The target is an Sm domain-containing protein from Saccharomycetaceae: MMENAVCLKLNDFIGCTLYVSLEKERSLQGTLVAIDAQCNLLLDHVYERTIIPTTTGNKKNDRSLGLVSVPKSSIKSIELKKARLNELTRLKQELLNDIV

The starting binder is an antibody Fv: VH: QVQLVESGGGVVRPGRSLRLSCAASGFTFSDFSMNWVRQAPGKGLEWVAYIDNIGKSKYYRDSVKGRFTISRDDSKNTLYLQMNSLRTEDTAVYYCARAKVHVSFSPAPSEVIDVWGLGTTVTVSS VL: DIVMTQSPLSLSVTPGEPASISCRSSQSVVNSNGLTYLDWYLQKPGHSPQLLIYLASNRASGVPDRFSGSGSGTEYTLKISRVEAEDVGVYYCMQTLEWPPTFGQGTKLEIK

Folding the sequences together gives this model.
Amino acid sequence: MMENAVCLKLNDFIGCTLYVSLEKERSLQGTLVAIDAQCNLLLDHVYERTIIPTTTGNKKNDRSLGLVSVPKSSIKSIELKKARLNELTRLKQELLNDIV
Amino acid sequence: QVQLVESGGGVVRPGRSLRLSCAASGFTFSDFSMNWVRQAPGKGLEWVAYIDNIGKSKYYRDSVKGRFTISRDDSKNTLYLQMNSLRTEDTAVYYCARAKVHVSFSPAPSEVIDVWGLGTTVTVSS
Amino acid sequence: DIVMTQSPLSLSVTPGEPASISCRSSQSVVNSNGLTYLDWYLQKPGHSPQLLIYLASNRASGVPDRFSGSGSGTEYTLKISRVEAEDVGVYYCMQTLEWPPTFGQGTKLEIK
């Protein structure tokens, strides 16, 4: 459950691919390049998925976007792959240990 | 549709072994950490074991450490729990549980169990 | 180990009325970065548990907004603003700050 010792902060995810859920039917996958003072995200290489519900199931509408600014108020959740979390944790641990 | 289905439960006498399996479908199994959680009859939930997505980090509750082994085979999308030296207090429904990584604006990631399996019953009695 | 203590252990609620379930930890479940490592689960009769609330106050996907979580330090509360028949089951809090993760003993919610 909880990883030991290393405390990651939002800025540590700059350079990571994030999976951002917006309103019920939209999600974004993109690389975090910046965060402003209001915690709005700037994502690059964005892939957008929209799920359109129908009476018989869900229709997917996907498109590739470039650079997208995501207002904090529009964000329902942010996820990332465990492998990327493992890498960030290891790198942060190395930085903390390598003070020499 | 994300699904976890456990199997391998049964009735055994104390001191015997069982191996539980959990078949995963509907998601990329190798992207996720996995847990076993159990529930004794009429009792609450009790965490048992954890394995990370690559199988390197493993954690166990103290009462099963040395007797139980969690493992995974990503080529078969399957999580395992090898249970040796079973005791009557190990009697429970065993749930397979998936964890995802969530990031919040208060900045630390957390692993959260978001999907539970159907459960498989293990009964240890003389 | 961090002991999680729930109260009440059982409650009976008239449909449409609010409900409140408390969870107390033997030590703080807030880490140094300010995040609260407390999750809430519902186990409906005959079913596996399902995630309701994570990190003290965030609703999981698909969870109605009548469910809310709050608290800090060692005291946490799950509130249901208007109980419905489908809310029947056992509610568990769980801390994930330290190994081993630990659950509260459960709170059974019934309709009456």

The site comprises the target's N-terminal loop, a helix bearing L10 and F13, the K76–L80 strand and the helix that follows it, together with C39, K72 and I75. In the starting design, CDR-H3 lies along the strand, heavy D31, K100 and E111 form salt bridges with target K81, E79 and K82, respectively, and the light chain gathers around target M1 and M2. Numbering is sequential along each chain, and binder residues are marked heavy or light. All structures and effects are computational, with a prediction of the interface, not an assay, deciding each outcome. Each round alters the incumbent, the best design so far, and is compared with it.

In round 1, light L97D makes predicted binding essentially no different, and the starting design remains the incumbent. The CDR-L3 leucine only grazes target M2, and the aspartate has no lasting contact. A side chain this peripheral probably has little hydrophobic contact to lose.

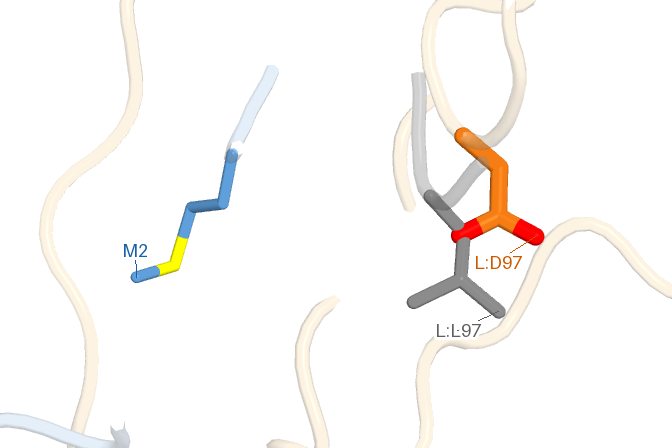
Light L97D beside target M2, with the old side chain in gray, the new one in orange and the target in blue. The close-ups each come from a single predicted structure, whose polar contacts are dashed; the text counts only contacts that most of the models share.

With heavy D31L in round 2, affinity is predicted to decrease sharply, and the change is dropped. The CDR-H1 aspartate rests against target K81 and forms a salt bridge with it, whereas the variant cannot be placed on the target with confidence. Leucine is similar in size but uncharged, which suggests that the charge pair is what matters here.

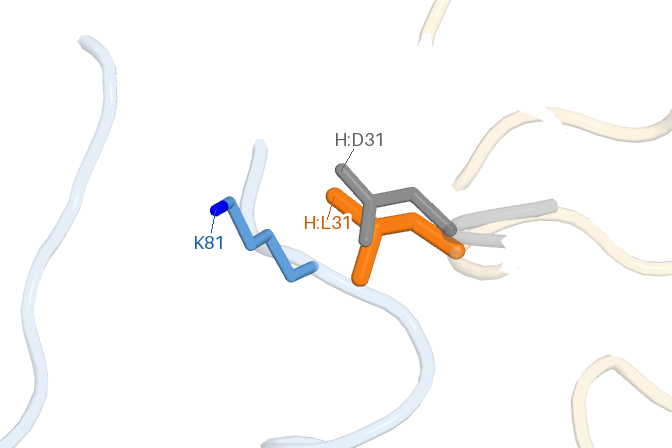
Heavy D31L, laid onto the earlier design's pose, beside target K81.

In the model, round 3's heavy N35S appears to leave the antibody worse at binding, so asparagine stays. This CDR-H1 residue makes only glancing contact with target M1, and the variant has no reliable pose. So slight a contact does not explain the loss, although the asparagine might help support the antibody's own loops.

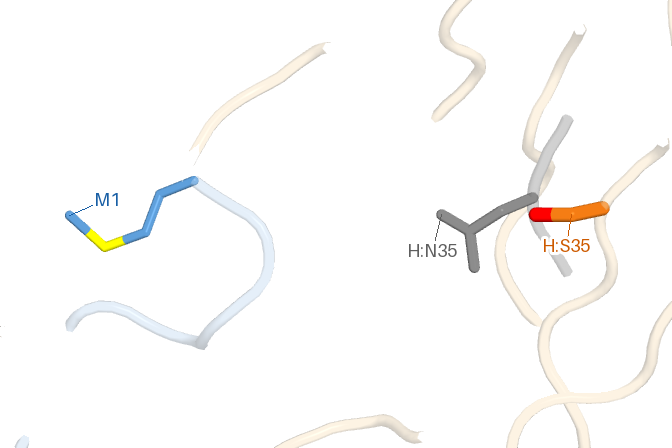
Heavy N35S beside target M1.

In round 4, heavy N53S+F105P makes predicted binding much weaker, and neither change is kept. Heavy N53, in CDR-H2, lies against target K82 and hydrogen-bonds to N86. Heavy F105, in CDR-H3, sits among target L10, C39, K72, I75 and I78. The variant's placement is uncertain. Removing an aromatic ring from a largely hydrophobic pocket is a plausible cause, but this round cannot separate the two changes.

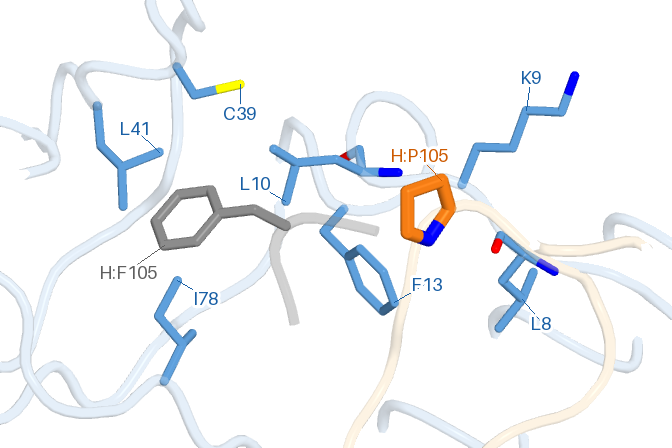
Heavy F105P, laid onto the earlier design's pose, among target residues including L10, F13, C39 and I78.

With heavy N53E + light N31M in round 5, affinity is expected to decrease, and the incumbent stands. The first change replaces the hydrogen-bond partner of target N86, and the second a CDR-L1 residue that brushes target M2. A glutamate might seem suited to the neighbouring target K82, but no dependable pose emerges to support that pairing. Either change could be responsible.

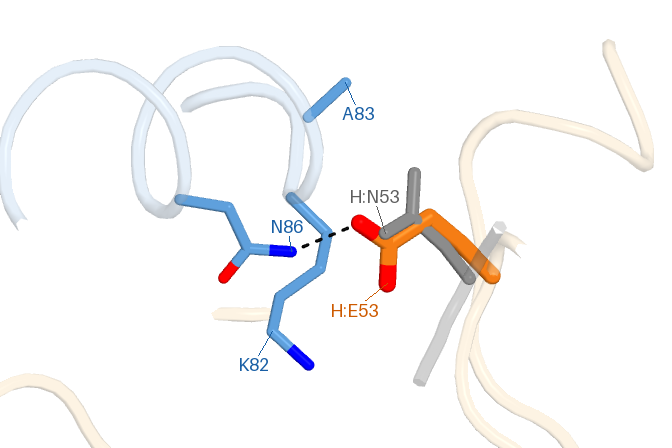
Heavy N53E beside target K82, A83 and N86.

As modelled, heavy I54N in round 6 appears to leave the antibody better at binding, and the variant becomes the incumbent. The CDR-H2 isoleucine has no consistent target contact, while the asparagine just reaches target N86. Elsewhere, light T96 and P101 gain contact with target M2, and light L97 gains a backbone hydrogen bond with target E3. An amide may suit this polar edge better than a hydrophobic group, perhaps letting the whole Fv settle differently.

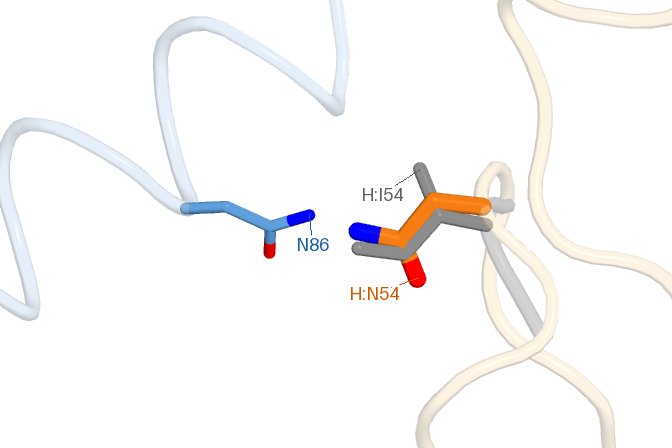
Heavy I54N beside target N86.

In round 7, heavy H102F + light Y54F makes predicted binding stronger, and both changes are carried forward. In CDR-H3, the histidine lies against target E79, and the phenylalanine covers S77 as well. In the light framework, the tyrosine skims target K76 and S77, and its replacement only S77. Contacts of light T96 with target M2 and light L97 with target E3 are lost. Broader coverage of the strand by heavy F102 may explain the gain, but neither change is tested alone.

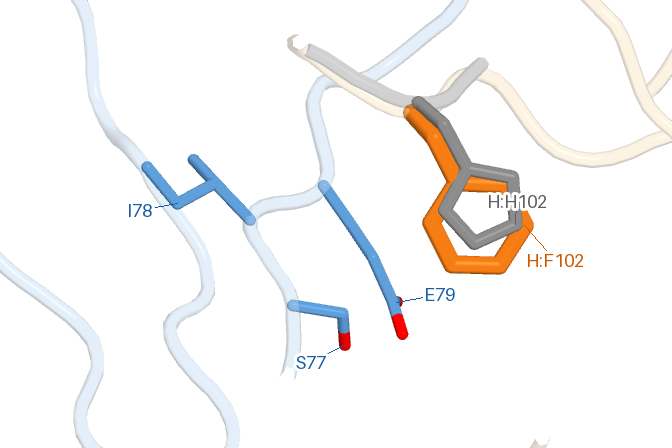
Heavy H102F beside target S77, I78 and E79.

With heavy V103P in round 8, predicted affinity falls steeply, and valine is retained. Its side chain nestles against target F13, I78 and L80 while its backbone hydrogen-bonds to that of I78. The variant yields no trustworthy pose. Proline lacks an amide hydrogen and restricts the backbone, so it probably breaks the pairing of CDR-H3 with the target strand.

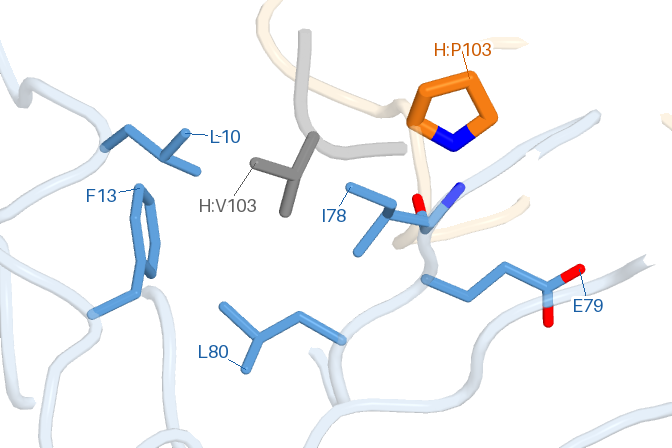
Heavy V103P, laid onto the earlier design's pose, among target L10, F13 and I78–L80.

In the model, round 9's heavy F102L appears to leave the antibody no better or worse at binding, so phenylalanine stays. Leucine keeps the contact with target E79 but gives up S77, and heavy Y50 gains a hydrogen bond to target K82. Neither the ring nor its reach to target S77 therefore seems essential, and a sizeable nonpolar side chain may be enough.

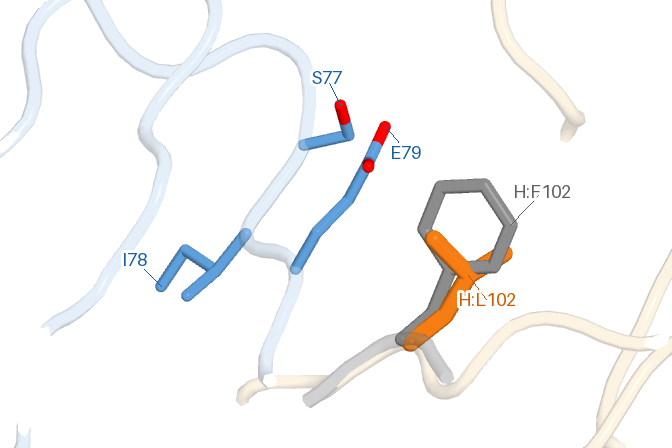
Heavy F102L beside target S77, I78 and E79.

In round 10, heavy A108T makes computed binding no different to speak of and is not adopted. The CDR-H3 alanine brushes target L8, and threonine brushes both N4 and L8. There seems to be room for a slightly larger, polar group, but little for it to grip.

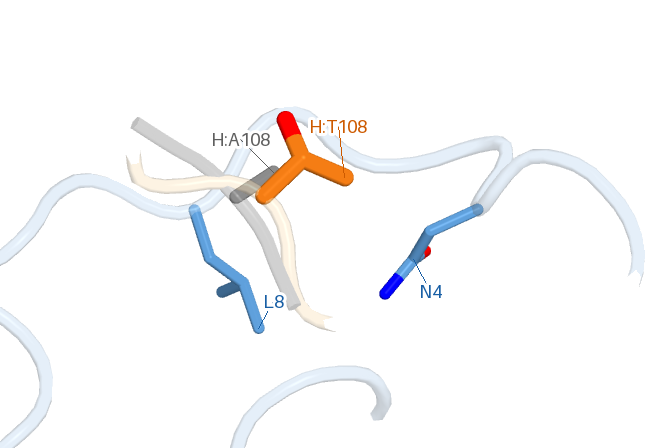
Heavy A108T beside target N4 and L8.

With heavy V101I + light Y37D in round 11, affinity is predicted to decrease greatly, and both are discarded. In CDR-H3, isoleucine keeps the valine's backbone hydrogen bond to target L80 and its contacts with L80 and K82, but loses L85. In CDR-L1, the tyrosine lightly touches target M1 and E3, and the aspartate only M1.

The effects spread across the interface. Heavy D31 trades its salt bridge with target K81 for a backbone hydrogen bond with K82. Heavy F105 and P109 lose target I75 and L8, respectively, while heavy N53 and P107 gain target A83 and C7. This suggests a less favorable seating, caused by the added bulk, the new charge or both.

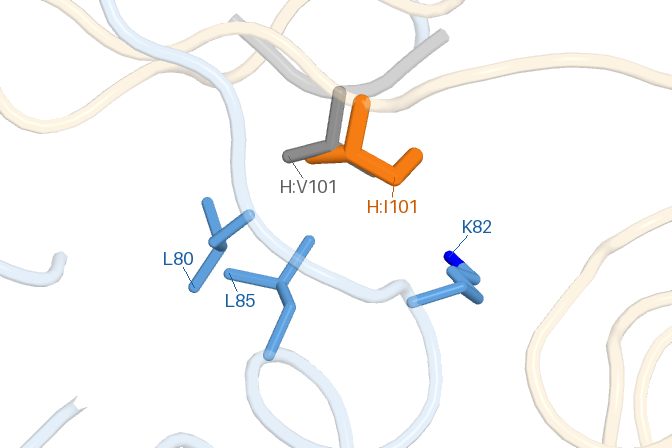
Heavy V101I among target L80, K82 and L85.

As modelled, light P101N in round 12 appears to leave the antibody worse at binding, and proline is kept. This CDR-L3 residue is in marginal contact with target M1 in the incumbent. Asparagine holds no stable contact, and light T96 also loses its contact with target M1. The proline may matter chiefly by shaping the loop that receives the target's N-terminus.

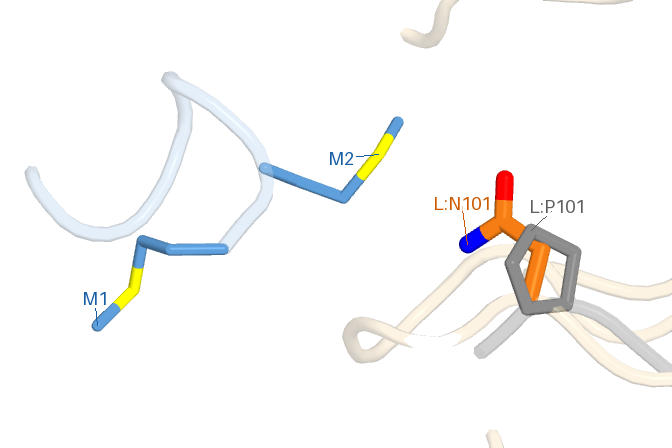
Light P101N beside target M1 and M2.

In round 13, heavy Y50D makes predicted binding weaker and is set aside. The CDR-H2 tyrosine grazes target K82, whereas the aspartate grazes M1 and forms no salt bridge with the lysine. These faint contacts do not account for the result, though the ring may brace neighbouring binder residues.

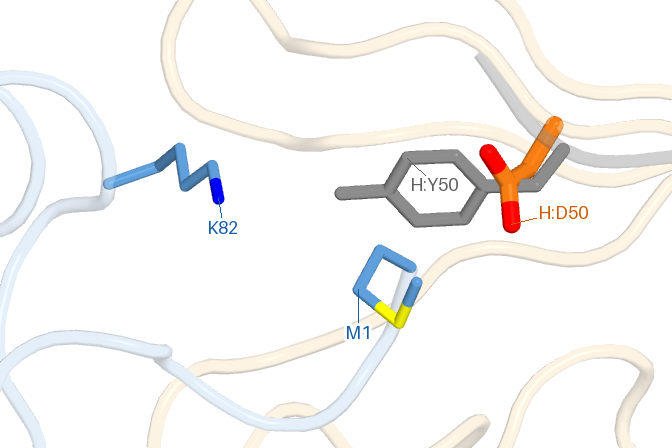
Heavy Y50D with target M1 and K82.

With heavy P107G in round 14, predicted affinity increases greatly, and the variant becomes the incumbent. The CDR-H3 proline rests on target K9, while glycine lies lightly along L8, K9, L10 and F13. Heavy V103, F105 and P109 lose packing against target I78, L10 and F13, respectively, so the contacts alone do not explain the gain. One possibility is that glycine lets the loop adopt a less strained backbone shape against the target.

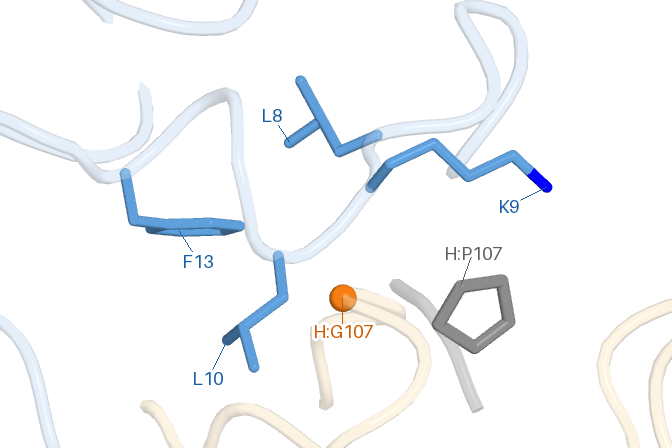
Heavy P107G beside target L8, K9, L10 and F13.

In the model, round 15's heavy N53S appears to leave binding about where it is, and asparagine stays. Serine still lies against target K82 but loses the hydrogen bond to N86. Heavy D52 picks up that bond and a salt bridge to target K82, while heavy E111 loses its own bridge to that lysine. This apparent compensation points to heavy F105P as the likelier cause of the loss in round 4, although the background now differs.

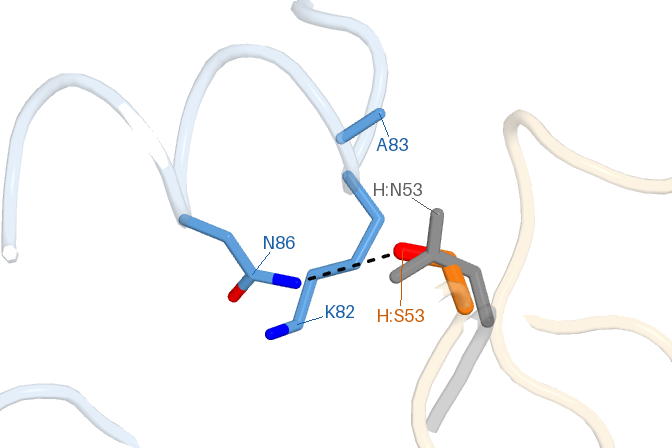
Heavy N53S beside target K82, A83 and N86.

In round 16, heavy F105P + light N58G makes predicted binding weaker, and the incumbent is unchanged. The phenylalanine fits among target C39, K72, I75 and I78, whereas proline only skims L10 and K72. In CDR-L2, glycine loses the asparagine's faint contact with target K76. Heavy V103 regains packing against target I78, and heavy S106 gains a backbone hydrogen bond with target L10. The vacated pocket probably outweighs these additions, though a contribution from the light change cannot be excluded.

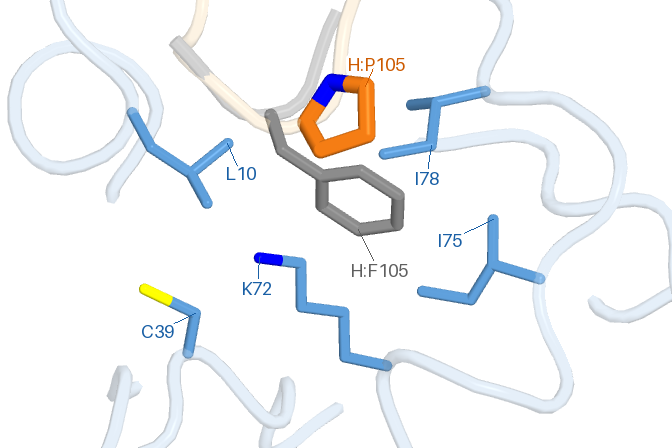
Heavy F105P among target L10, C39, K72, I75 and I78.

With heavy V103P in round 17, now in a loop carrying heavy G107, affinity is again expected to drop sharply, and the change is rejected. The valine contacts target F13 and L80 and keeps its backbone hydrogen bond with I78, while the variant cannot be positioned reliably. Added flexibility further along the loop apparently cannot make up for disrupted strand pairing.

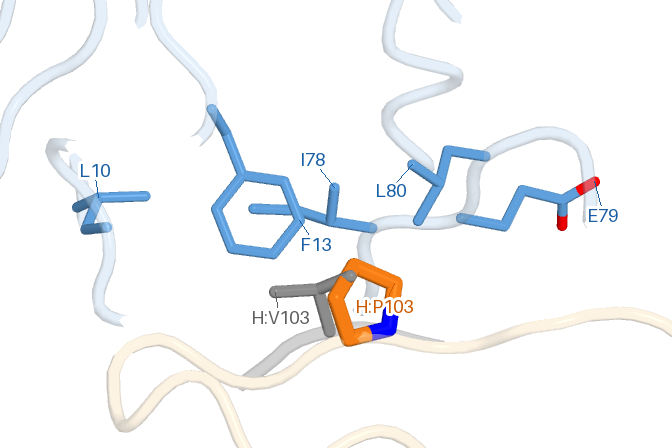
Heavy V103P among target L10, F13 and I78–L80.

As modelled, heavy P109W + light F54Y in round 18 appears to leave the antibody no better or worse at binding, and neither is adopted. In CDR-H3, tryptophan keeps the proline's contacts with target M2, N4 and L85 but loses L8. The restored light tyrosine exchanges firm contact with target S77 for slight contact with K76 and S77, and heavy V103 regains packing against target I78. Both positions may be tolerant, or the two effects may cancel.

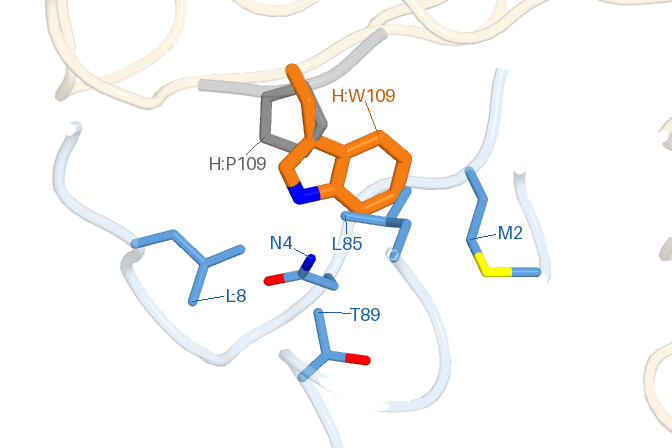
Heavy P109W among target M2, N4, L8, L85 and T89.

The best design overall is that of round 14, carrying heavy I54N+H102F+P107G and light Y54F. Its interface is modelled with confidence, and it is predicted to bind far better than the start: VH: QVQLVESGGGVVRPGRSLRLSCAASGFTFSDFSMNWVRQAPGKGLEWVAYIDNNGKSKYYRDSVKGRFTISRDDSKNTLYLQMNSLRTEDTAVYYCARAKVFVSFSGAPSEVIDVWGLGTTVTVSS VL: DIVMTQSPLSLSVTPGEPASISCRSSQSVVNSNGLTYLDWYLQKPGHSPQLLIFLASNRASGVPDRFSGSGSGTEYTLKISRVEAEDVGVYYCMQTLEWPPTFGQGTKLEIK

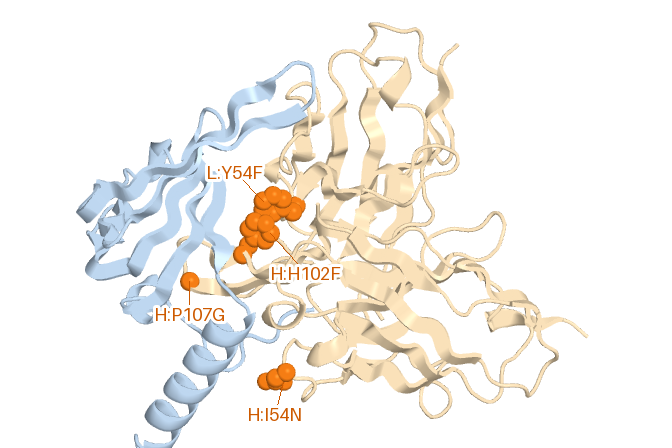
The final complex, with the target in pale blue, the binder in pale orange and the side chains that differ from the start as orange spheres.

For this target, the predictions favor a CDR-H3 that pairs with the target strand, with valines at heavy 101 and 103 making backbone hydrogen bonds to target L80 and I78. They favor a sizeable nonpolar residue at heavy 102, phenylalanine at heavy 105 in the pocket by target C39 and I75, and glycine over proline at heavy 107. Around this core, heavy D31, K100 and E111 complement the charges of target K81, E79 and K82, though only the first is tested directly. Small, neutral polar residues suit heavy 53 and 54 near target N86, while heavy I113 and light T96, W99 and P101 enclose target M1. Light 97 and heavy 108 tolerate the changes tried.

The predictions disfavor proline at heavy 103 and probably at 105, loss of the acid at heavy 31, and the pairing of a bulkier heavy 101 with an acidic light 37. They also caution against treating heavy N35, heavy Y50 and light P101 as free positions, since even a residue with little target contact can be costly to replace.